Nanobody designs against an SRPBCC family protein: mutation steps and predicted effects

The target is an SRPBCC family protein from Alphaproteobacteria, and the sequence shown may be only one domain of it. Proteins of this family share a fold built around a cavity that often holds apolar ligands. The binder is a nanobody, a single antibody domain of 120 residues that contacts its target mainly through three loops, CDR1 to CDR3. No binding was measured for any design here: the structures and the outcomes both come from a computational prediction.

Target sequence: MIYHEHTRSIDATPEEVWSVLGRFMHIDEFAPEVKSVDALTDGADGRGSKRRCHFENGTSLVEEVIDWQANRGYTVRLSEMAAMPLREANAGIAIEPLARGRSKVRRGMQYRVKYGPLG
Starting nanobody: QVQLQESGGGLVQPGGSLRLSCAASGSDFIAVTMGWYRQTPGNQRELVATINLDGDTDYADSLKGRFTISRENAENTVYLQMNSLKPEDTAIYYCKYRVFYPSFRFDTYWGQGTQVTVSS

Structure prediction before any mutation:
């Protein structure tokens, strides 16, 4: 199991950060690598919400919310990753309050590599 | 970098109406919150109204029912419809934008202000 994460401090409260990042079906509006999104579920965002992300490099994948914590983050399961040699892939965002109305935002991914050293 | 351009101020009779607008120019930002504030000489700026991404509004209590804020996301423009204007509404009106950049940065921008004068 491989794990990557990126962390950034932001001059905004968790609620303000969430007002952007919590718009699950609108990730193409704030993530430059995402060209477009197909909403695969209807209704309020939360556990079970599902999207197809189309990336600028021409690849795509499906993300399903498996954990949802308003103003604190979410976890998605990744699937339909035919162009990527990954399996058992999850990704997520975590928002932690800091002093003086700031936040620490963590983005992480964990996965197993398909085919191992055959590449 | 965001630049704000306000318009729509001026002189109006008591009981009249004005519509302020404030357009934001720049690239690669999301206007998270747009708002209007006003200031009279010798006083601090006071909140008039705000509107968030989802269209939820907040108004200063004394202005409810007379002023309406709205936004047009496609053009990054915020409006303030001011009805039933009174002499005490005379002030410089400033637009304010809270923006998000894809580099995970939030910034605040203010307009230069537009004068509203309500007198007979």

Residues are numbered sequentially along each chain, not by an antibody scheme. The modelled site on the target combined a helix (Glu16 to Leu21), a second helical stretch (Glu29 and Phe30), strand residues Arg8 and Ile10, and loop residues Asp11, Ala12 and Arg23. It was therefore largely apolar, with charged residues around it. In the starting design, the nanobody's CDR3 did most of the work. Its Phe106 lay among target residues Ile10, Ala12, Glu16, Val17 and Val20, its Phe104 contacted Arg8, Ile10, Leu21 and Arg107, and its Arg98 paired with Glu16 and hydrogen-bonded to the backbone of Asp11. Each step below was made on the best design so far, called the baseline.

The first step combined L53I + P102L + F104G, in CDR2 and CDR3. The prediction showed no clear change, and the baseline was kept. Ile53 still contacted the target's Arg23, as Leu53 had. Leu102 gave up Pro102's contact with the target's Pro32 and only grazed Glu29 and Phe30, while Gly104, lacking a side chain, kept little more than a brush with Arg8 and Ile10. Losing the Phe104 ring probably cost something that another of the mutations offset, but the step cannot show which.

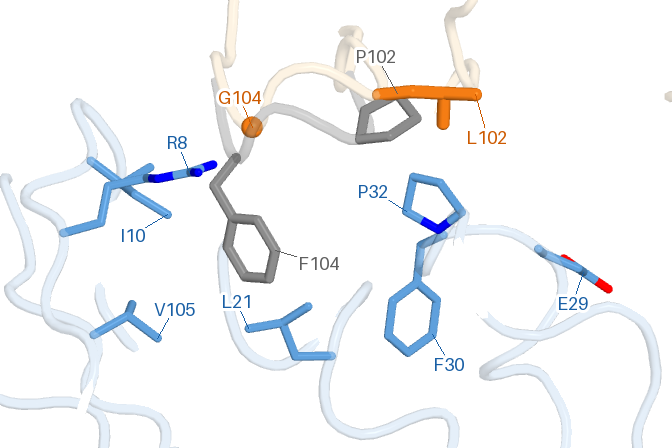
Close-up of F104G and P102L, with the old side chains in gray, the new ones in orange and target residues including Arg8, Ile10, Leu21 and Phe30 in blue. In every panel, a dashed line is a polar contact in that particular model; the text counts only contacts that most of the models share.

Next came I30P + F104P, one mutation in CDR1 and one in CDR3. This was a far poorer predicted binder, and the baseline stayed. Ile30 had rested on the target's Glu29 and Phe30, and Phe104 on Arg8, Ile10, Leu21 and Arg107. The model no longer placed the nanobody reliably, so there were no new contacts to read. Proline is smaller than phenylalanine and restricts the backbone, which may have disturbed both loops; the two effects cannot be separated.

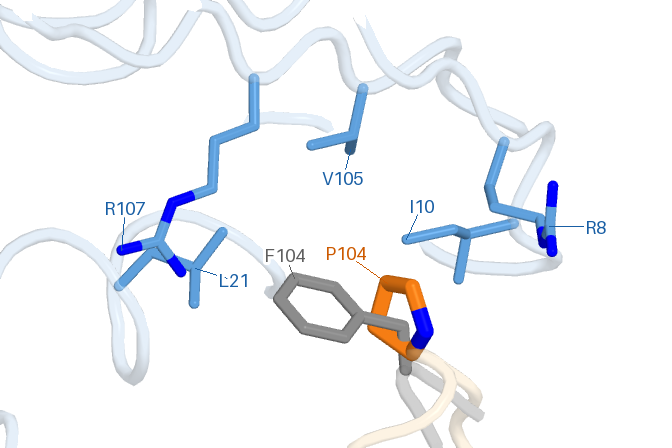
Close-up of F104P with target residues Arg8, Ile10, Leu21, Val105 and Arg107.

The following step was R98S + F100M, both in CDR3. The modelled interface deteriorated severely, and the mutations were dropped. Arg98 had held Glu16 and the backbone of Asp11 on the target, while Phe100 had contacted Val20 and Phe30. No dependable arrangement replaced them. Serine has no charge to pair with Glu16, a likely part of the loss, though the share due to F100M is unknown.

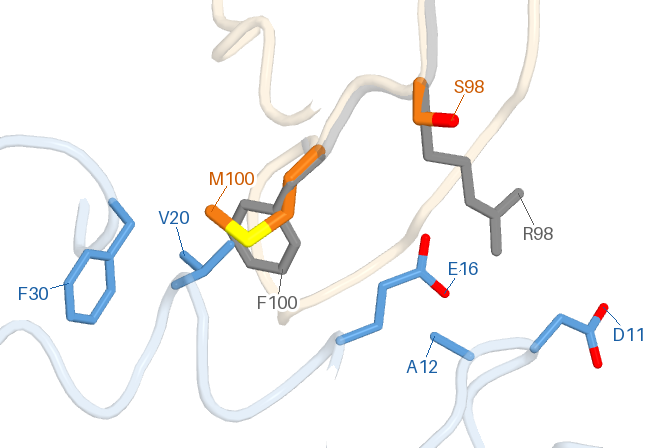
Close-up of R98S and F100M, the variant laid onto the earlier design's pose, with target residues Asp11, Glu16, Val20 and Phe30.

R98V then tested position 98 alone. The predicted effect was strongly negative, and Arg98 was retained. Valine can neither form the salt bridge with the target's Glu16 nor make the side-chain hydrogen bond to the backbone of Asp11, and the predicted complex lost its definition. The likeliest reason is the loss of these polar interactions, which an apolar side chain cannot replace.

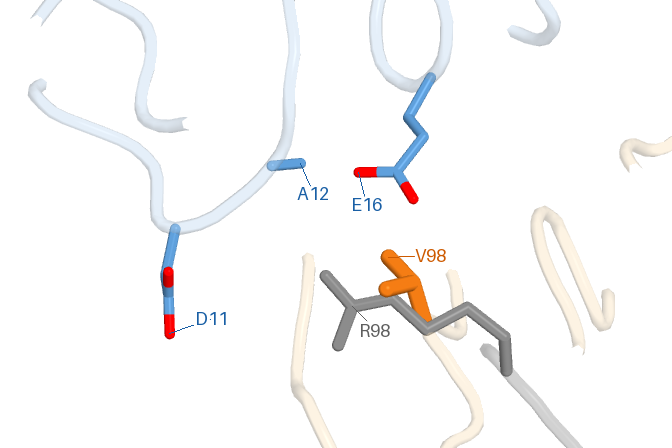
Close-up of R98V with target residues Asp11, Ala12 and Glu16.

P102L was the next mutation, this time on its own. It was a better predicted binder and became the new baseline. Pro102 had touched the target's Pro32; Leu102 lay against Phe30 instead. An apolar, more flexible side chain plausibly suits that aromatic neighbor. The contacts do not fully account for the gain, since Ile30 lost Glu29, Phe100 lost Phe30 and Phe104 lost Arg107. Set against the first step, the result also suggests that L53I and F104G together had carried a cost.

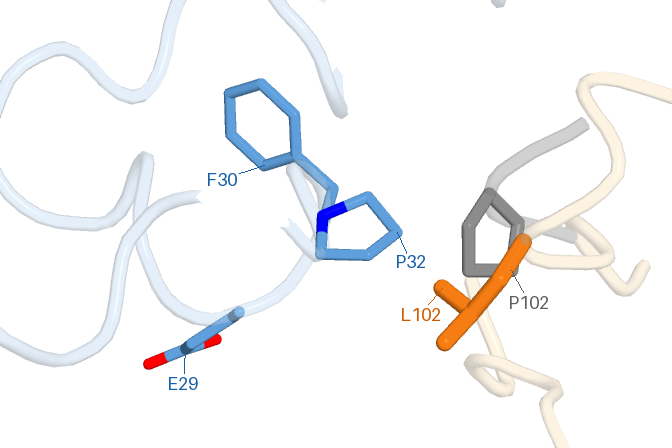
Close-up of P102L with target residues Glu29, Phe30 and Pro32.

On this baseline, V32H + F104W + F106E changed CDR1 and CDR3 together. The result was a far poorer predicted binder, and none of the three was carried forward. Val32 had contacted the target's Val20, Phe104 had sat against Arg8, Ile10, Leu21 and Val105, and Phe106 had filled the space between Ile10, Ala12, Glu16, Val17 and Val20. The model offered no trustworthy replacement. A negative Glu106 would probably be unwelcome among apolar residues and beside Glu16, but the other two mutations may also have contributed.

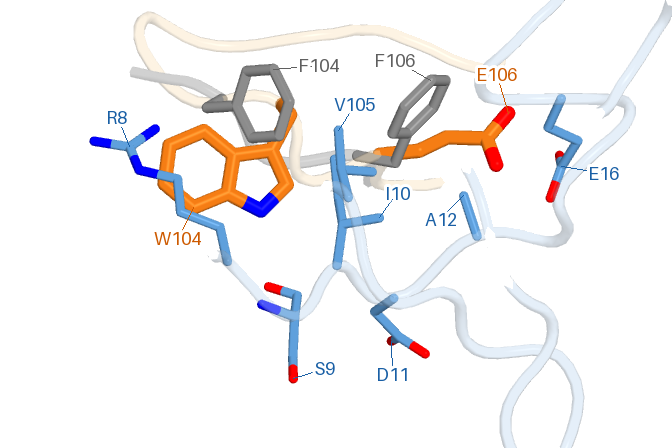
Close-up of F104W and F106E, the variant laid onto the earlier design's pose, with target residues including Arg8, Ile10, Ala12, Glu16 and Val105.

I30L + F106N followed. Again the predicted effect was strongly negative, and the baseline did not move. Ile30 had contacted the target's Phe30, and Phe106 its usual group around Ile10 and Val20. Neither new side chain could be placed with confidence. Asparagine is polar and smaller than phenylalanine, so it is probably a poor fit for that apolar surface; the part played by I30L remains open.

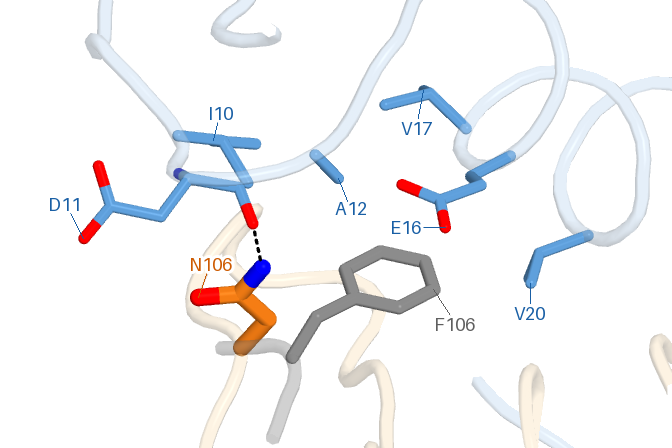
Close-up of F106N with target residues Ile10, Asp11, Ala12, Glu16, Val17 and Val20.

The step after that paired V32Y in CDR1 with D54T in CDR2. The modelled interface deteriorated greatly, and both mutations were discarded. Val32 had rested on the target's Val20, while Asp54 had formed a salt bridge with Arg23. With the predicted placement now unreliable, neither contact could be traced. Threonine carries no charge to pair with Arg23, which may explain some of the loss, but the bulkier Tyr32 was never separated from it.

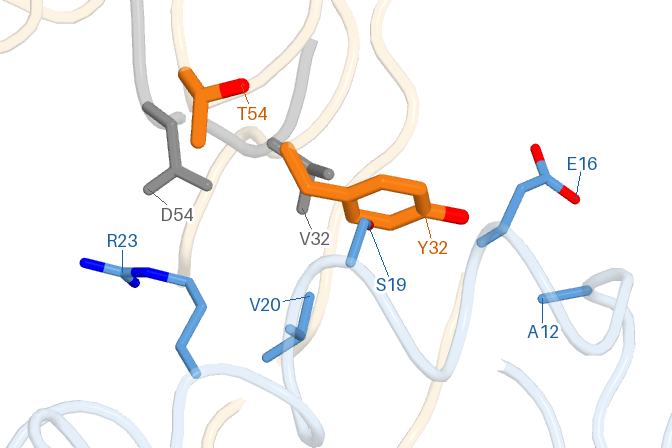
Close-up of V32Y and D54T with target residues Ala12, Glu16, Ser19, Val20 and Arg23.

I30F + R98M + F100M was a triple mutation across CDR1 and CDR3. It gave a far poorer predicted binder, leaving the baseline in place. Beforehand, Ile30 touched the target's Phe30, Phe100 touched Val20, and Arg98 held Glu16 and the Asp11 backbone. The model lost a clear view of all three. Uncharged Met98 cannot make the salt bridge, in keeping with the result of R98V alone, but the other two mutations cannot be judged from this step.

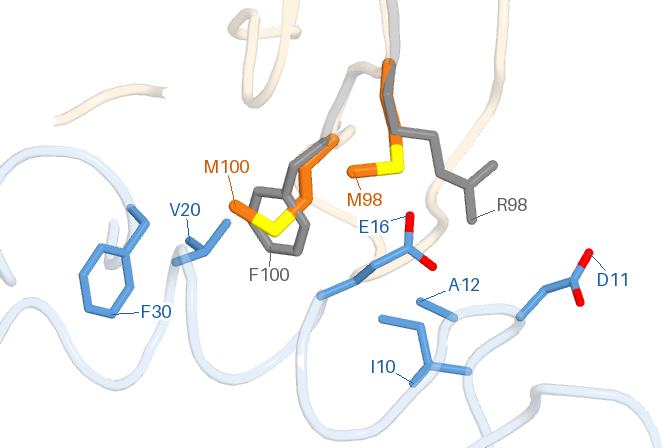
Close-up of R98M and F100M, the variant laid onto the earlier design's pose, with target residues Asp11, Glu16, Val20 and Phe30.

R98G returned to position 98 as a single mutation. The prediction was much poorer once more, so Arg98 stayed. Glycine has no side chain to reach the target's Glu16 or the backbone of Asp11, and the complex was no longer confidently modelled. The loss of both polar contacts is again the simplest explanation.

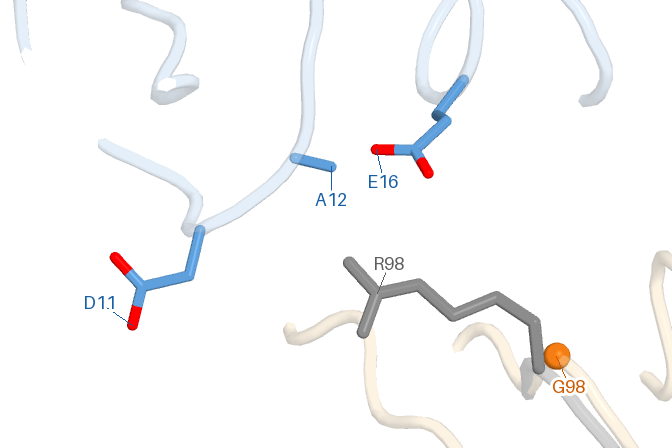
Close-up of R98G with target residues Asp11, Ala12 and Glu16.

D28G altered a CDR1 residue away from the interface. It was a poorer predicted binder, though not a drastic failure, and Asp28 was kept. Neither Asp28 nor Gly28 made a steady contact with the target, so the contacts give no reason. Glycine may have loosened the loop, but that is only a possibility.

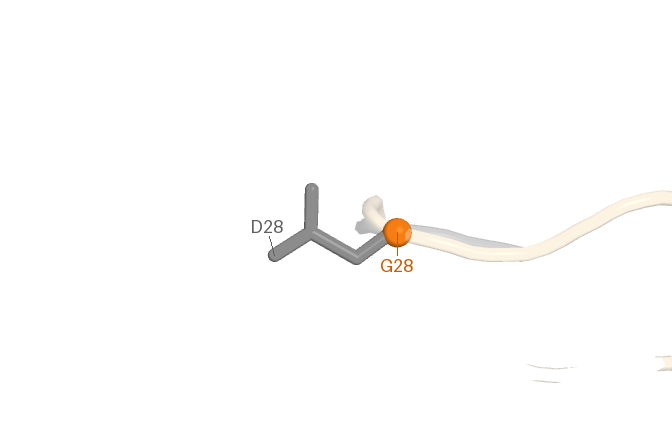
Close-up of D28G, where no target residue is close enough to be drawn.

V32I + T33L + D56R touched CDR1 and CDR2. The modelled interface improved, and all three mutations joined the baseline. Val32 had contacted the target's Val20; Ile32 contacted Glu16 instead. Positions 33 and 56 had no steady target contact before or after, and Ile30 lost its contact with Phe30. The extra apolar bulk of Ile32 may have helped, but the contacts do not explain the gain, and it belongs to the three mutations jointly.

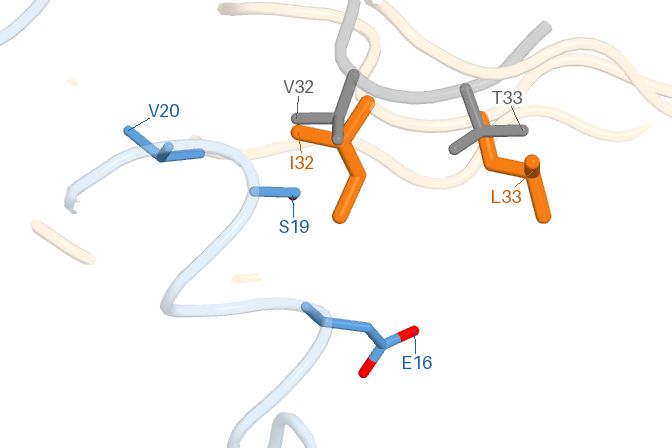
Close-up of V32I and T33L with target residues Glu16, Ser19 and Val20.

L102P + F106L then restored the original proline at 102 while shortening the side chain at 106. The predicted effect was strongly negative, and neither mutation was kept. Leu102 had lain against the target's Phe30, whereas Pro102 only skimmed Phe30 and Pro32. Leu106 held on to Ile10 and Ala12 but lost Glu16, Val17 and Val20. Leucine's smaller, non-aromatic side chain probably filled less of the space, though the two mutations cannot be weighed separately here.

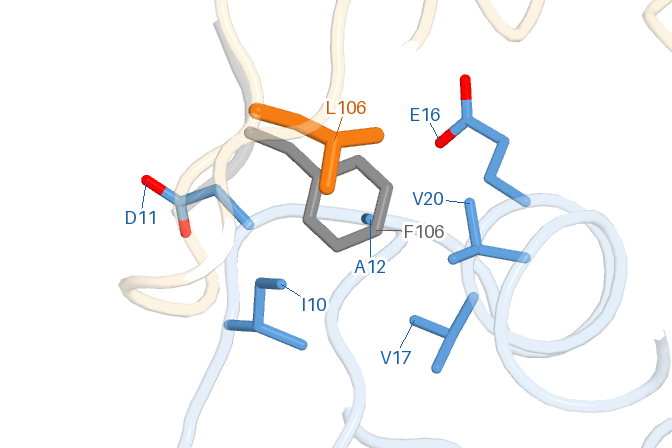
Close-up of F106L with target residues Ile10, Asp11, Ala12, Glu16, Val17 and Val20.

M34S + Y101H changed two residues with no steady target contact, one in CDR1 and one in CDR3. It was a better predicted binder and became the baseline. Ser34 and His101 made no steady contact either, so the interface does not explain the improvement. An indirect effect on the nanobody's own loops is conceivable, and the step does not show which mutation mattered.

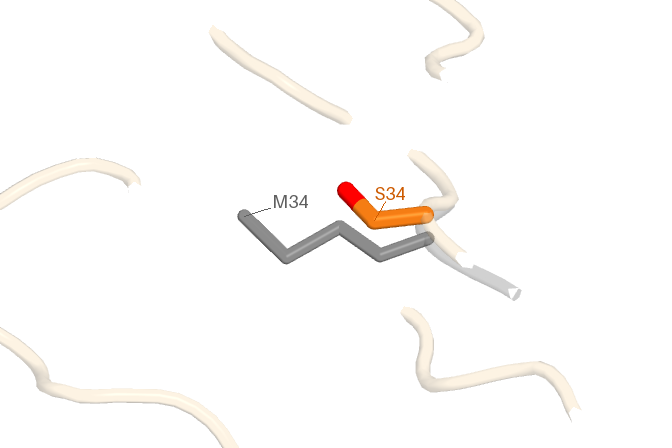
Close-up of M34S, where no target residue is close enough to be drawn.

I32F + F104L came next. This was a far poorer predicted binder, and the baseline was unchanged. Phe32 kept the target's Glu16 and added Val20, and Phe100 gained Leu21. Leu104, however, kept only Arg8 and Ile10, losing the Leu21 and Val105 contacts of Phe104. The smaller side chain at 104 probably covered less apolar surface, but a harmful effect of Phe32 is not excluded.

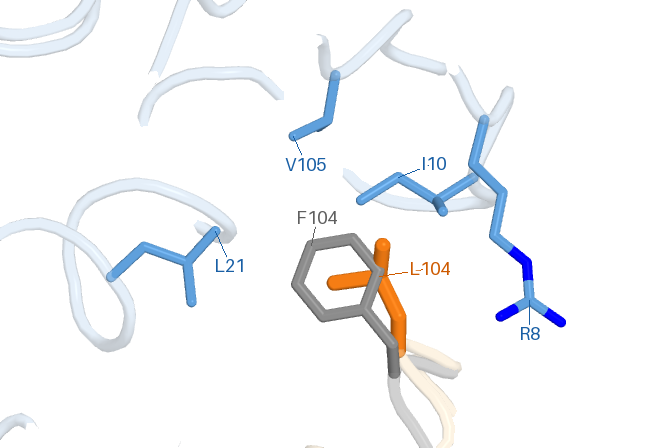
Close-up of F104L with target residues Arg8, Ile10, Leu21 and Val105.

F106L was then made alone. The modelled interface deteriorated sharply, and Phe106 stayed. Leu106 still touched the target's Ile10, Ala12 and Glu16 but lost Val17 and Val20, and the neighboring Phe104 lost Ile10 and Val105. Leucine is apolar too, so the loss probably reflects the size and aromatic character of phenylalanine rather than greasiness alone.

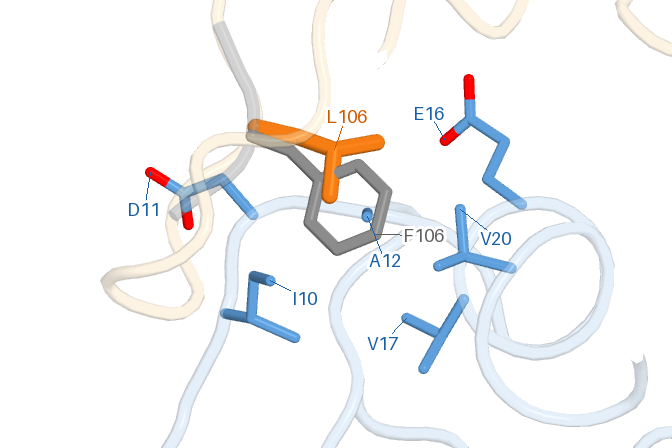
Close-up of F106L with target residues Ile10, Asp11, Ala12, Glu16, Val17 and Val20.

That was the last step. The best design overall was the baseline reached with M34S + Y101H, which also carried P102L and V32I + T33L + D56R. It was a far better predicted binder than the starting nanobody, with a confidently modelled interface.

Final nanobody: QVQLQESGGGLVQPGGSLRLSCAASGSDFIAILSGWYRQTPGNQRELVATINLDGRTDYADSLKGRFTISRENAENTVYLQMNSLKPEDTAIYYCKYRVFHLSFRFDTYWGQGTQVTVSS

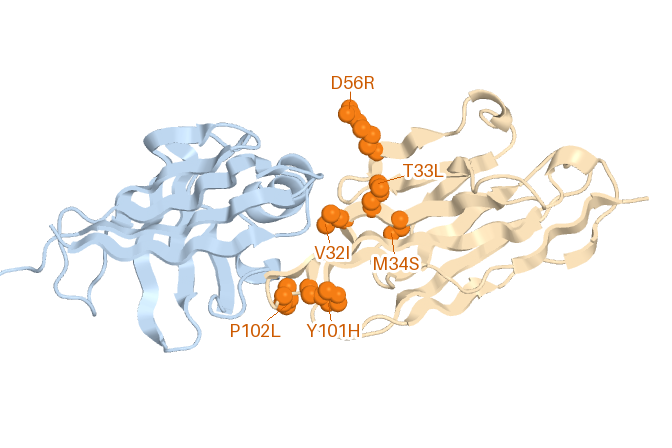
The whole final complex, with the target in pale blue, the nanobody in pale orange and the side chains that differ from the start as orange spheres.

Taken together, the predictions favor a nanobody that anchors its CDR3 on this target with one positive charge and several apolar side chains. Position 98 should keep arginine, facing the target's Glu16 and the Asp11 backbone: valine and glycine each failed badly alone, and serine and methionine did so in company. Position 106 should keep phenylalanine, against Ile10, Ala12, Glu16, Val17 and Val20. Leucine alone was much poorer, and the combinations with glutamate or asparagine there also fared badly.

Position 102 favors leucine over proline, near the target's Phe30. Phenylalanine at 104 is the safer choice beside Arg8, Ile10, Leu21 and Val105, but with less certainty: proline, tryptophan and leucine appeared only in failed combinations, and glycine in one that changed little. Phe100 and Ile30 also contacted the target in the final model, yet their replacements were never tested alone. Isoleucine at 32 came with an improvement, but shared it with two other mutations. Asp54 is worth keeping for its possible pairing with Arg23, again without a separate test.

The main things to avoid are removing the charge at 98 and shrinking the aromatic side chain at 106. Residues outside the contact surface deserve care as well: D28G was unfavorable and M34S + Y101H favorable, with no target contact to explain either.